The target was a DUF3630 domain-containing protein from Flavobacteriales, possibly a single domain of it: MVINHDFHDYDPKSLFKESDSLKYLNEDLLQCKFPLVDIIIDLGWYGELTSDRGEFRIYIIKSENWEIPSNIIYPKSTEETKELLTKILQYYTSIGDKNEHDNEHN

The starting binder was a 118-residue nanobody, numbered here sequentially along the chain: QVQLVESGGGLVQPGGSLRLSCAASGFDISYYIMNWYRQVPGQGLEWVTSINTDGYTFYADSVKGRFTVSRDNPKSTVSLQMNSLKPEDTGVYYCMAFSFTIDLPDHWGQGTQVTVSS

The two are predicted to dock like this:
Amino acid sequence: MVINHDFHDYDPKSLFKESDSLKYLNEDLLQCKFPLVDIIIDLGWYGELTSDRGEFRIYIIKSENWEIPSNIIYPKSTEETKELLTKILQYYTSIGDKNEHDNEHN
Amino acid sequence: QVQLVESGGGLVQPGGSLRLSCAASGFDISYYIMNWYRQVPGQGLEWVTSINTDGYTFYADSVKGRFTVSRDNPKSTVSLQMNSLKPEDTGVYYCMAFSFTIDLPDHWGQGTQVTVSS
């Protein structure tokens, strides 16, 4: 599993702490790479940074093809986002157990 | 009732072949990534292979080139063709269904034993 350095200090559960969480929302919240299956999981907030008119998006990117995402998921709340990310990351971590040290060379 | 049932396991000599089948009932596998895992005695579950909803496949390095996963959505089945079997392939093989949505829970089969031995 390879995690993008820009957000490696953020555990998915820590992104949704306390009432101030909206101050940290942006399009680059979390990115995890799973090279064994050629998948990138990308979480972002799209829309106004300080309003509830934006939305979370989880992009499932195959073969670095950002133009045609394999899937785009639109969680309806911070709680749903946490639950779904936990499920997705646990699944892809179970797949990548054999190649856990790839991120230092990529 | 939601159910995944694996079959086709057995005893086979090194170099032999087996074909496992996973039959799904009570849900539509077309919405799921279908997976095979194996449990080796004394170790945790090991991922073996996945086949996405679009039919694209991934394999663990230890089985790549020897194993082939396939799915037949109309028949609600997933198959694992295992060739050139080695003693290291011995274990209980589980079929597992995964979806990106919270409303579609994961499903696990109960497993089928594969033993590769002289």

The site centred on a target helix bearing E80, E83, L84, K87, I88, Y91, Y92 and S94, flanked by strand residues I60, K62 and I73 and by V37 in a loop. The binder's CDR3 lay along the helix, CDR2 reached K62 and V37, and CDR1 and the framework met Y91, S94 and I95. All structures and outcomes here were computed, and none was checked by experiment. Each variant was built on the best design to that point, the parent, and compared with it.

The first variant changed N to F at position 35, Y to D at position 56 and F to M at position 100. N35 had hydrogen-bonded to target Y91, Y56 had rested on K62, and F100 had nestled among I60, I73, I88 and Y92. Predicted binding fell sharply. The variant could not be placed reliably on the target. Losing a hydrogen bond or loosening the hydrophobic fit could each have hurt, but the swaps could not be separated.

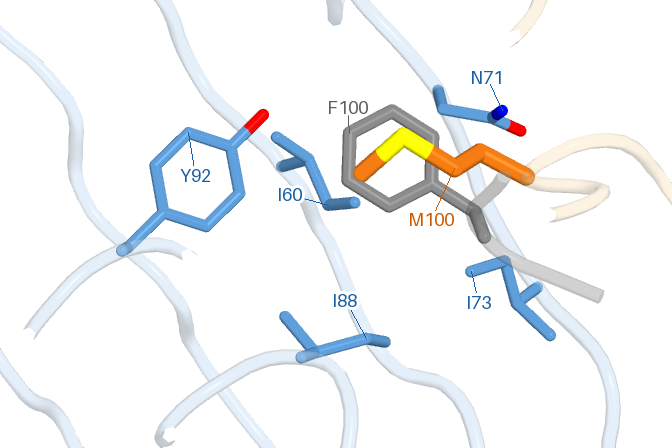
F to M at position 100 near I60, I73, I88 and Y92, with the old side chain gray, the new one orange and target residues blue. Dashes in these pictures mark polar contacts in a single prediction; some don't hold up in repeat predictions, and the text doesn't count them.

Next came D to E at position 54, where the aspartate only grazed target K62. With this swap, binding was expected to stay about level. The glutamate brushed S70 instead, so the extra reach apparently found no firm partner.

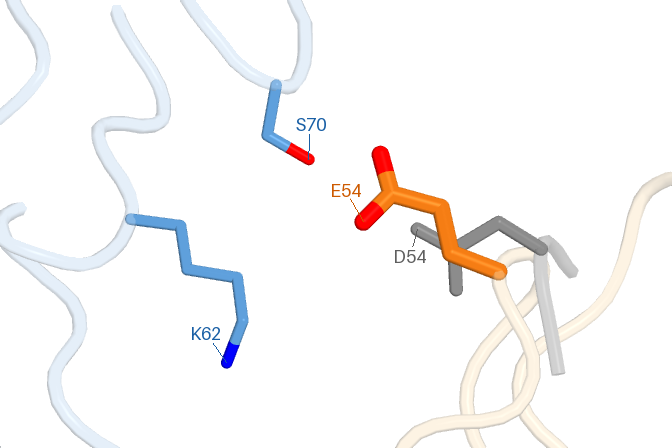
D to E at position 54, with target K62 and S70.

F to W at position 100 enlarged the ring held by target I60, I73, I88 and Y92. This binder was predicted to hold on about as well as the parent. The tryptophan kept the isoleucine contacts, reached N71 and hydrogen-bonded to Y92. The pocket seemed to accept a larger aromatic without rewarding it, and phenylalanine stayed.

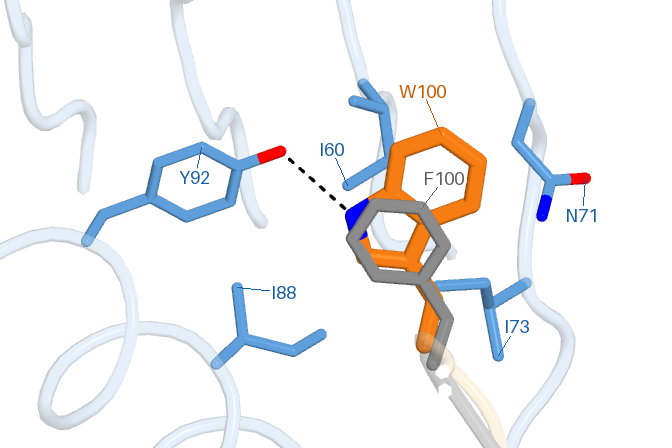
F to W at position 100, among target I60, N71, I73, I88 and Y92.

F to H at position 58 was paired with S to D at position 99. F58 had leaned on target V37, and the backbone of S99 had hydrogen-bonded to K87. Of the two designs, the parent was the better predicted binder. No dependable pose emerged for the variant. Histidine may have been too polar for the valine, or aspartate may have disturbed the loop.

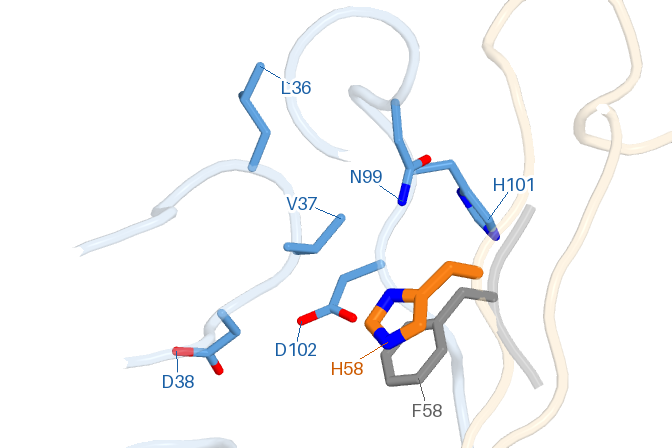
F to H at position 58, near target L36, V37 and D38.

The following variant made the swaps I to D at position 33, N to D at position 52 and F to I at position 58. I33 had lain against target Y91, N52 had no consistent partner, and F58 had covered V37. The computed effect was favorable, and this became the parent. The pose shifted: D52 formed a salt bridge with K62, I58 kept the V37 contact, D33 skimmed K62, Y91 and Y92, and the binder's S50 lost its hydrogen bond to Y91. The new charge pair was the most obvious explanation, though no swap was tested alone.

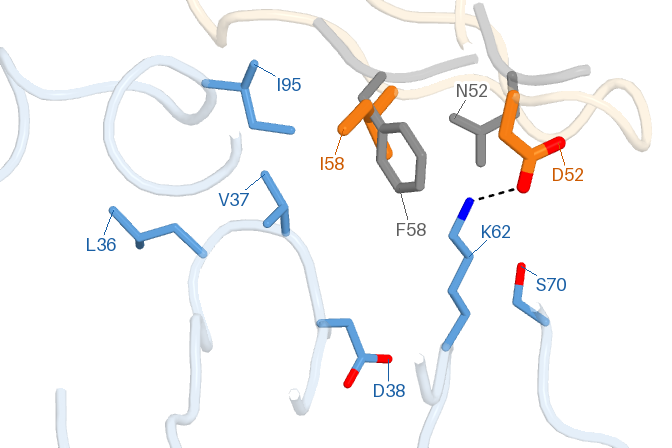
F to I at position 58 and N to D at position 52, with target V37, K62, S70 and I95.

D to S at position 33 then came with Y to D at position 56, replacing a light touch on target K62, Y91 and Y92 and a ring stacked on K62. Predicted binding showed no real change, so the parent stood. S33 just reached Y91, and D56 just reached K62. Neither original side chain looked essential here, which hinted that the first variant had suffered mainly at position 35 or 100.

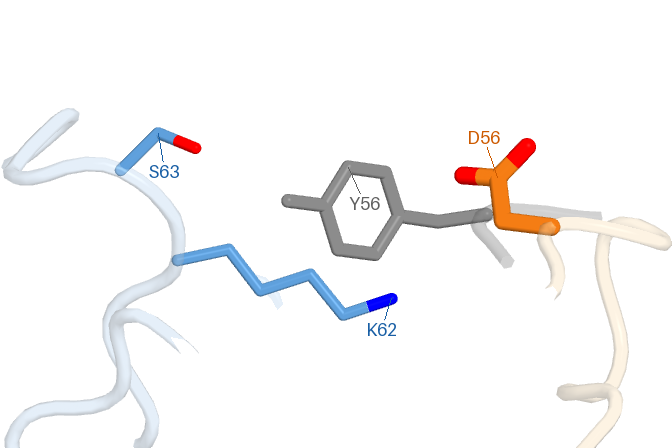
Y to D at position 56, beside target K62 and S63.

Another pair was D to E at position 33 and I to L at position 102. D33 sat loosely by target K62, Y91 and Y92, while I102 packed against E80, E83 and L84. Applied together, these were expected to weaken binding greatly. The model found no convincing pose. Both swaps look conservative, but a longer acid or a differently branched side chain may have spoiled a close fit.

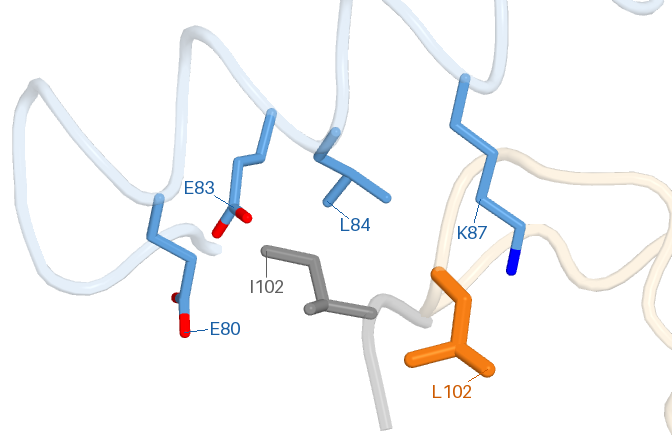
I to L at position 102, laid onto the earlier pose, with target E80, E83, L84 and K87.

T to V at position 101 altered a residue whose backbone hydrogen-bonded to target K87. The valine version was modelled to bind about as tightly as the parent and was not kept. The backbone bond survived, suggesting that the threonine hydroxyl was dispensable.

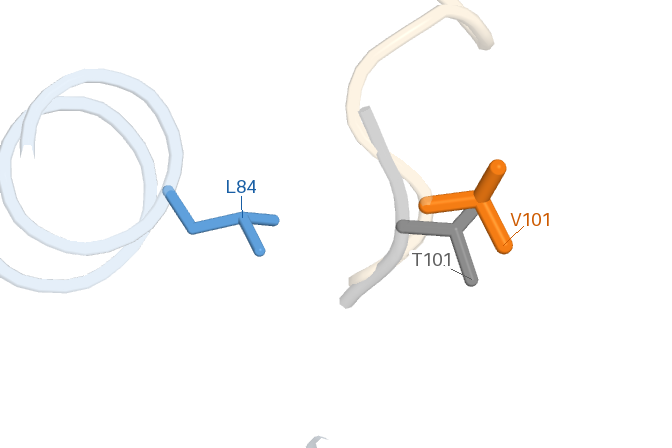
T to V at position 101, near target L84.

D to T at position 28 was combined with D to W at position 106. D28 made no lasting target contact, and D106, originally salt-bridged to target K87, now hardly reached it. Between parent and variant, the prediction preferred the variant, and both swaps were carried forward. T28 remained off the interface, whereas W106 lay against Q90 and Y91. Trading a weak charge contact for a broad ring on the helix probably helped, although a contribution from position 28 could not be excluded.

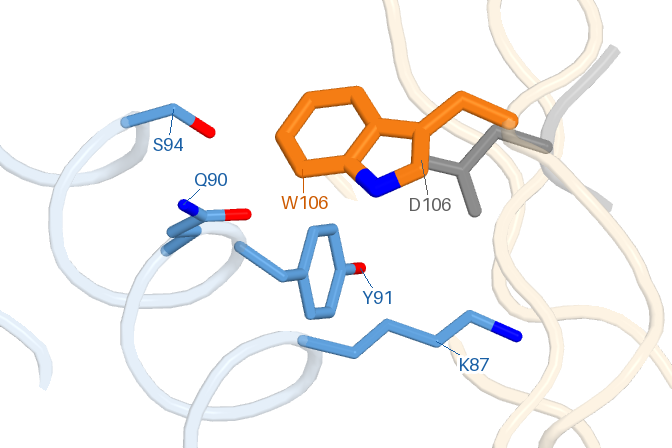
D to W at position 106, with target K87, Q90, Y91 and S94.

T to A at position 101 trimmed the residue whose main chain bound target K87. The swap was assessed as unfavorable for predicted binding. The hydrogen bond persisted, so the contacts did not explain the loss. Since valine had been tolerated, a beta-branched side chain may help hold the loop's shape.

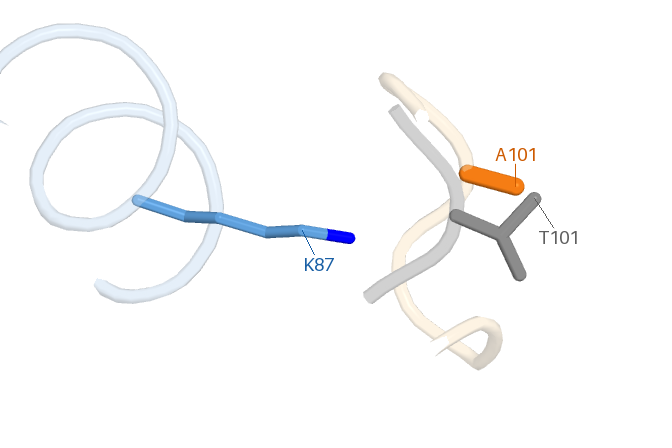
T to A at position 101, beside target K87.

The next variant carried Y to H at position 56, I to N at position 102 and L to Q at position 104. Y56 had packed on target K62 and by now hydrogen-bonded to S63, I102 had met E80, E83 and L84, and the L104 backbone had bound K87. Computed binding decreased steeply. None of the new residues held a steady contact. Elsewhere, D33 lost a hydrogen bond it had acquired to Y91 and F98 left K87, which W106 now touched. Making two hydrophobic CDR3 residues polar plausibly released the loop from the helix.

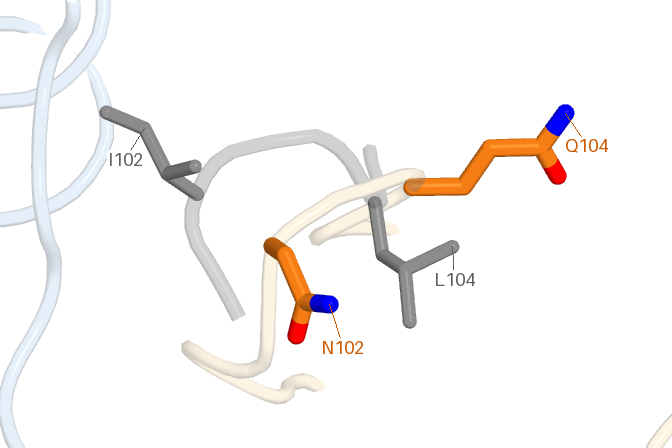
I to N at position 102 and L to Q at position 104, with the old binder laid onto the new pose and no target residue near enough to draw.

F to W at position 98 came with F to L at position 100. F98 had fitted against target K87, I88 and Y91, and F100 had occupied the neighbouring pocket of I60, I73, I88 and Y92. With both applied, binding was predicted to drop a long way. No trustworthy pose remained. Tryptophan may have crowded the helix, or leucine may have underfilled a pocket that had accepted aromatic rings.

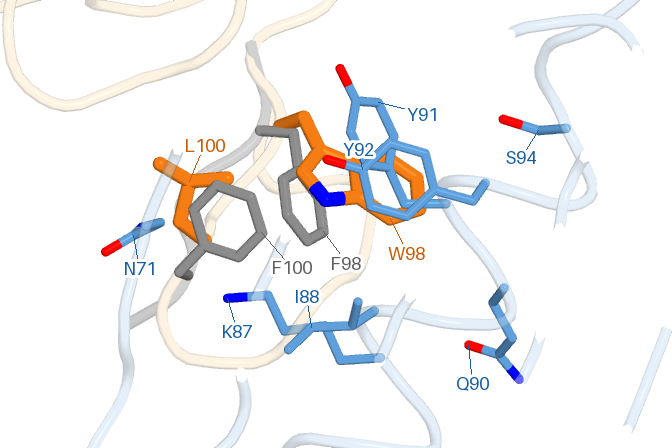
F to L at position 100 and F to W at position 98, laid onto the earlier pose, with target K87, I88, Y91 and Y92.

D to W at position 52 and F to Y at position 98 replaced the salt bridge to target K62 and the ring against K87, I88 and Y91. This binder was expected to grip far less well than the parent. W52 lay on V37 and K62 without any charge pairing, and Y98 retained only Y91. The bonds from D33 to Y91 and from S99 to K87 vanished, as did F100's contact with I88. Either the lost charge or the added bulk could have unseated the interface.

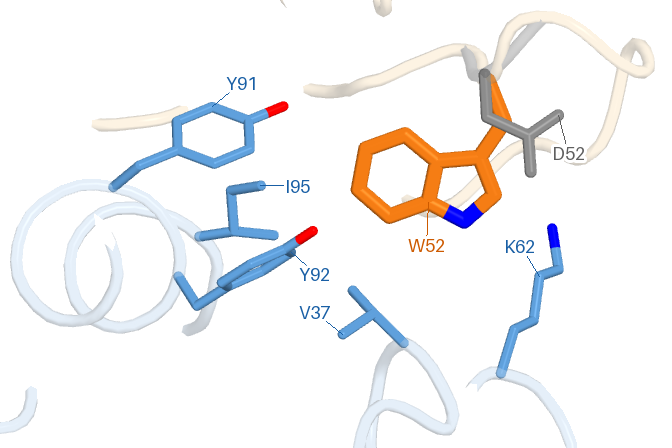
D to W at position 52, with the old binder laid onto the new pose, near target V37, K62 and Y91.

I to V at position 102 removed a single carbon from the side chain resting on target E80, E83 and L84. Of the pair, the parent was predicted to bind better. Valine only brushed L84, and W106 picked up K87. Isoleucine's full length seemed necessary to reach this part of the helix, and its shape may also have mattered in the earlier leucine variant.

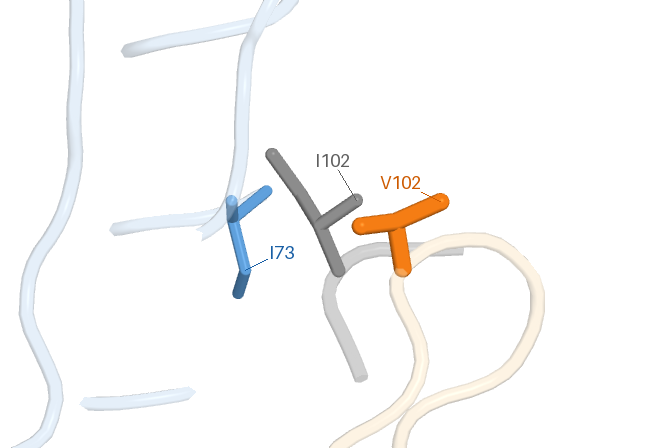
I to V at position 102, with the old binder laid onto the new pose, near target I73.

D to Y at position 52 was tried with Y to F at position 56. D52 had paired with target K62, and Y56 had touched K62 and hydrogen-bonded to S63. The modelled effect was strongly unfavorable. Both new rings rested on K62 and W106 gained K87, but the salt bridge and the S63 bond were gone. Because position 56 had earlier tolerated a drastic change, the lost acid at 52 was the likelier cause.

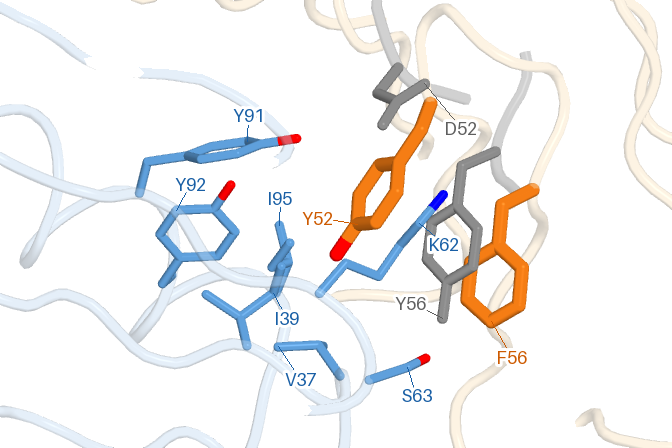
D to Y at position 52 and Y to F at position 56, around target K62 and S63.

D to N at position 54 neutralised an aspartate that now only grazed target S70. Predicted binding increased, and the variant became the parent. N54 hydrogen-bonded to the S70 backbone. An amide can donate to a backbone carbonyl, which a carboxylate cannot, and that would also explain why glutamate had gained nothing.

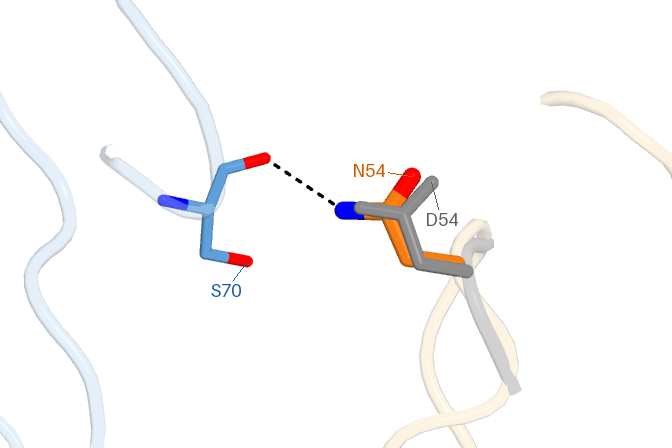
D to N at position 54, beside target S70.

I to V at position 58 accompanied S to P at position 99, changing residues that packed on target V37 and bound K87 through the backbone, respectively. With these swaps, binding was expected to go down. V58 still met V37, but P99 lost the K87 bond, the I102 backbone formed one, and F100 slipped off Y92. Proline's rigid backbone probably reshaped CDR3, though the smaller valine may have contributed.

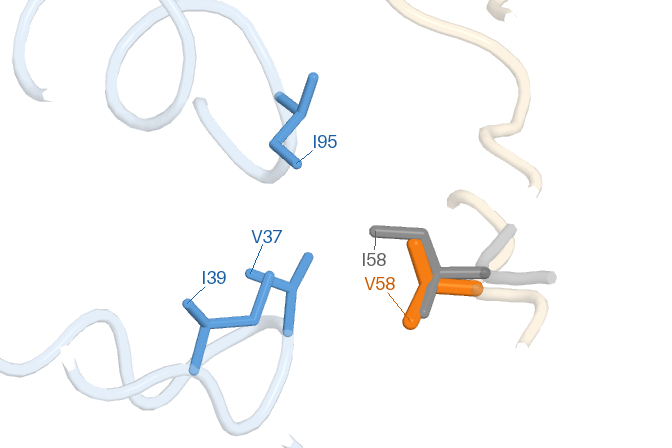
I to V at position 58, near target V37, I39 and I95.

F to L at position 98 exchanged the ring against target K87, I88 and Y91 for an aliphatic side chain. The leucine binder was predicted to attach much more weakly than the parent. It had no reliable pose. Hydrophobicity alone was apparently insufficient, and the tryptophan and tyrosine variants, though each carried another swap, also suggested a space suited to a plain phenyl ring.

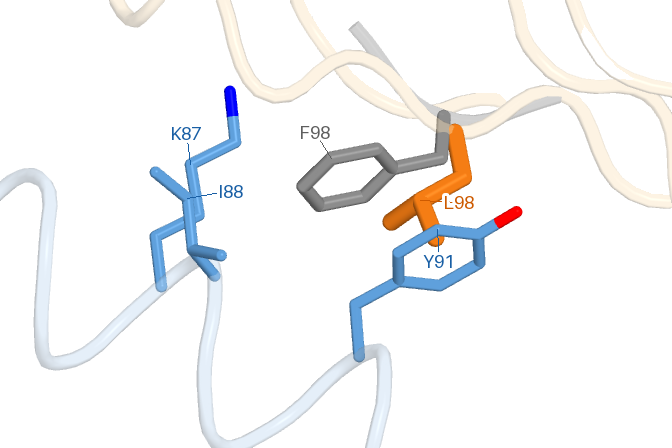
F to L at position 98, laid onto the earlier pose, with target K87, I88 and Y91.

S to E at position 50 changed a small residue in light contact with target Y91 and I95. Of the two designs, the parent was by far the stronger predicted binder. The variant could not be positioned with confidence. A long, charged side chain probably found neither room nor compensation against these uncharged residues.

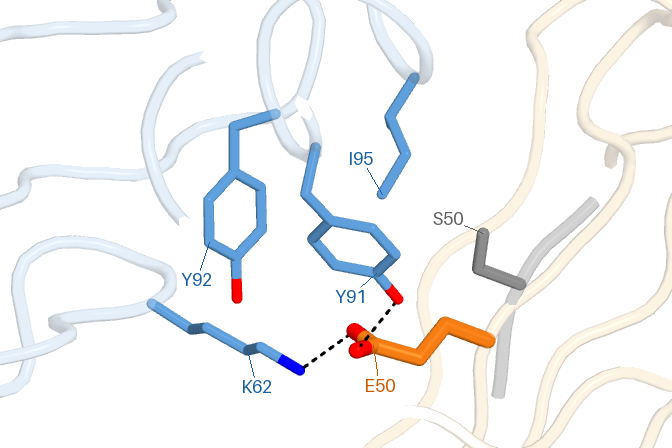
S to E at position 50, with target K62, Y91, Y92 and I95.

The best design overall differed from the start by T28, D33, D52, N54, I58 and W106: QVQLVESGGGLVQPGGSLRLSCAASGFTISYYDMNWYRQVPGQGLEWVTSIDTNGYTIYADSVKGRFTVSRDNPKSTVSLQMNSLKPEDTGVYYCMAFSFTIDLPWHWGQGTQVTVSS

It was predicted to bind far better than the starting nanobody, with an interface modelled at moderate confidence.

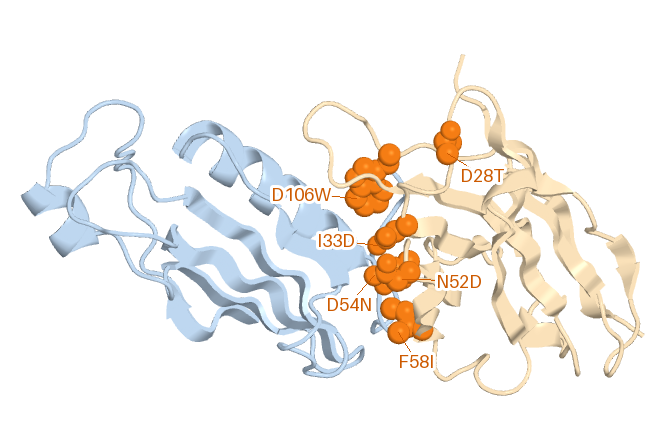
The whole final complex, with the target pale blue, the binder pale orange and side chains that differ from the start as orange spheres.

For this target, the predictions favored a CDR3 fitted closely along the helix: phenylalanine at 98 against K87, I88 and Y91, phenylalanine or tryptophan at 100 in the pocket of I60, I73, I88 and Y92, isoleucine at 102, and probably tryptophan at 106 over Q90, Y91 and S94. The backbone at 99, 101 and 104 held target K87, with threonine or valine preferred at 101. In CDR2 they favored aspartate at 52 for target K62, asparagine at 54 for the S70 backbone and a hydrophobic residue at 58 over V37. The binder's D33 and N35 hydrogen-bonded to target Y91, while framework Y37 and W47 covered S94 and I95. Positions 33 and 56 allowed some variation, and the binder's D61 remained close to the like charge of target D97, untested.

The predictions argued against leucine at 98, valine at 102, alanine at 101 and glutamate at 50. Less certainly, because they came only with other swaps, they also disfavored aromatics at 52, proline at 99, non-aromatic residues at 100 and polar ones at 102 and 104.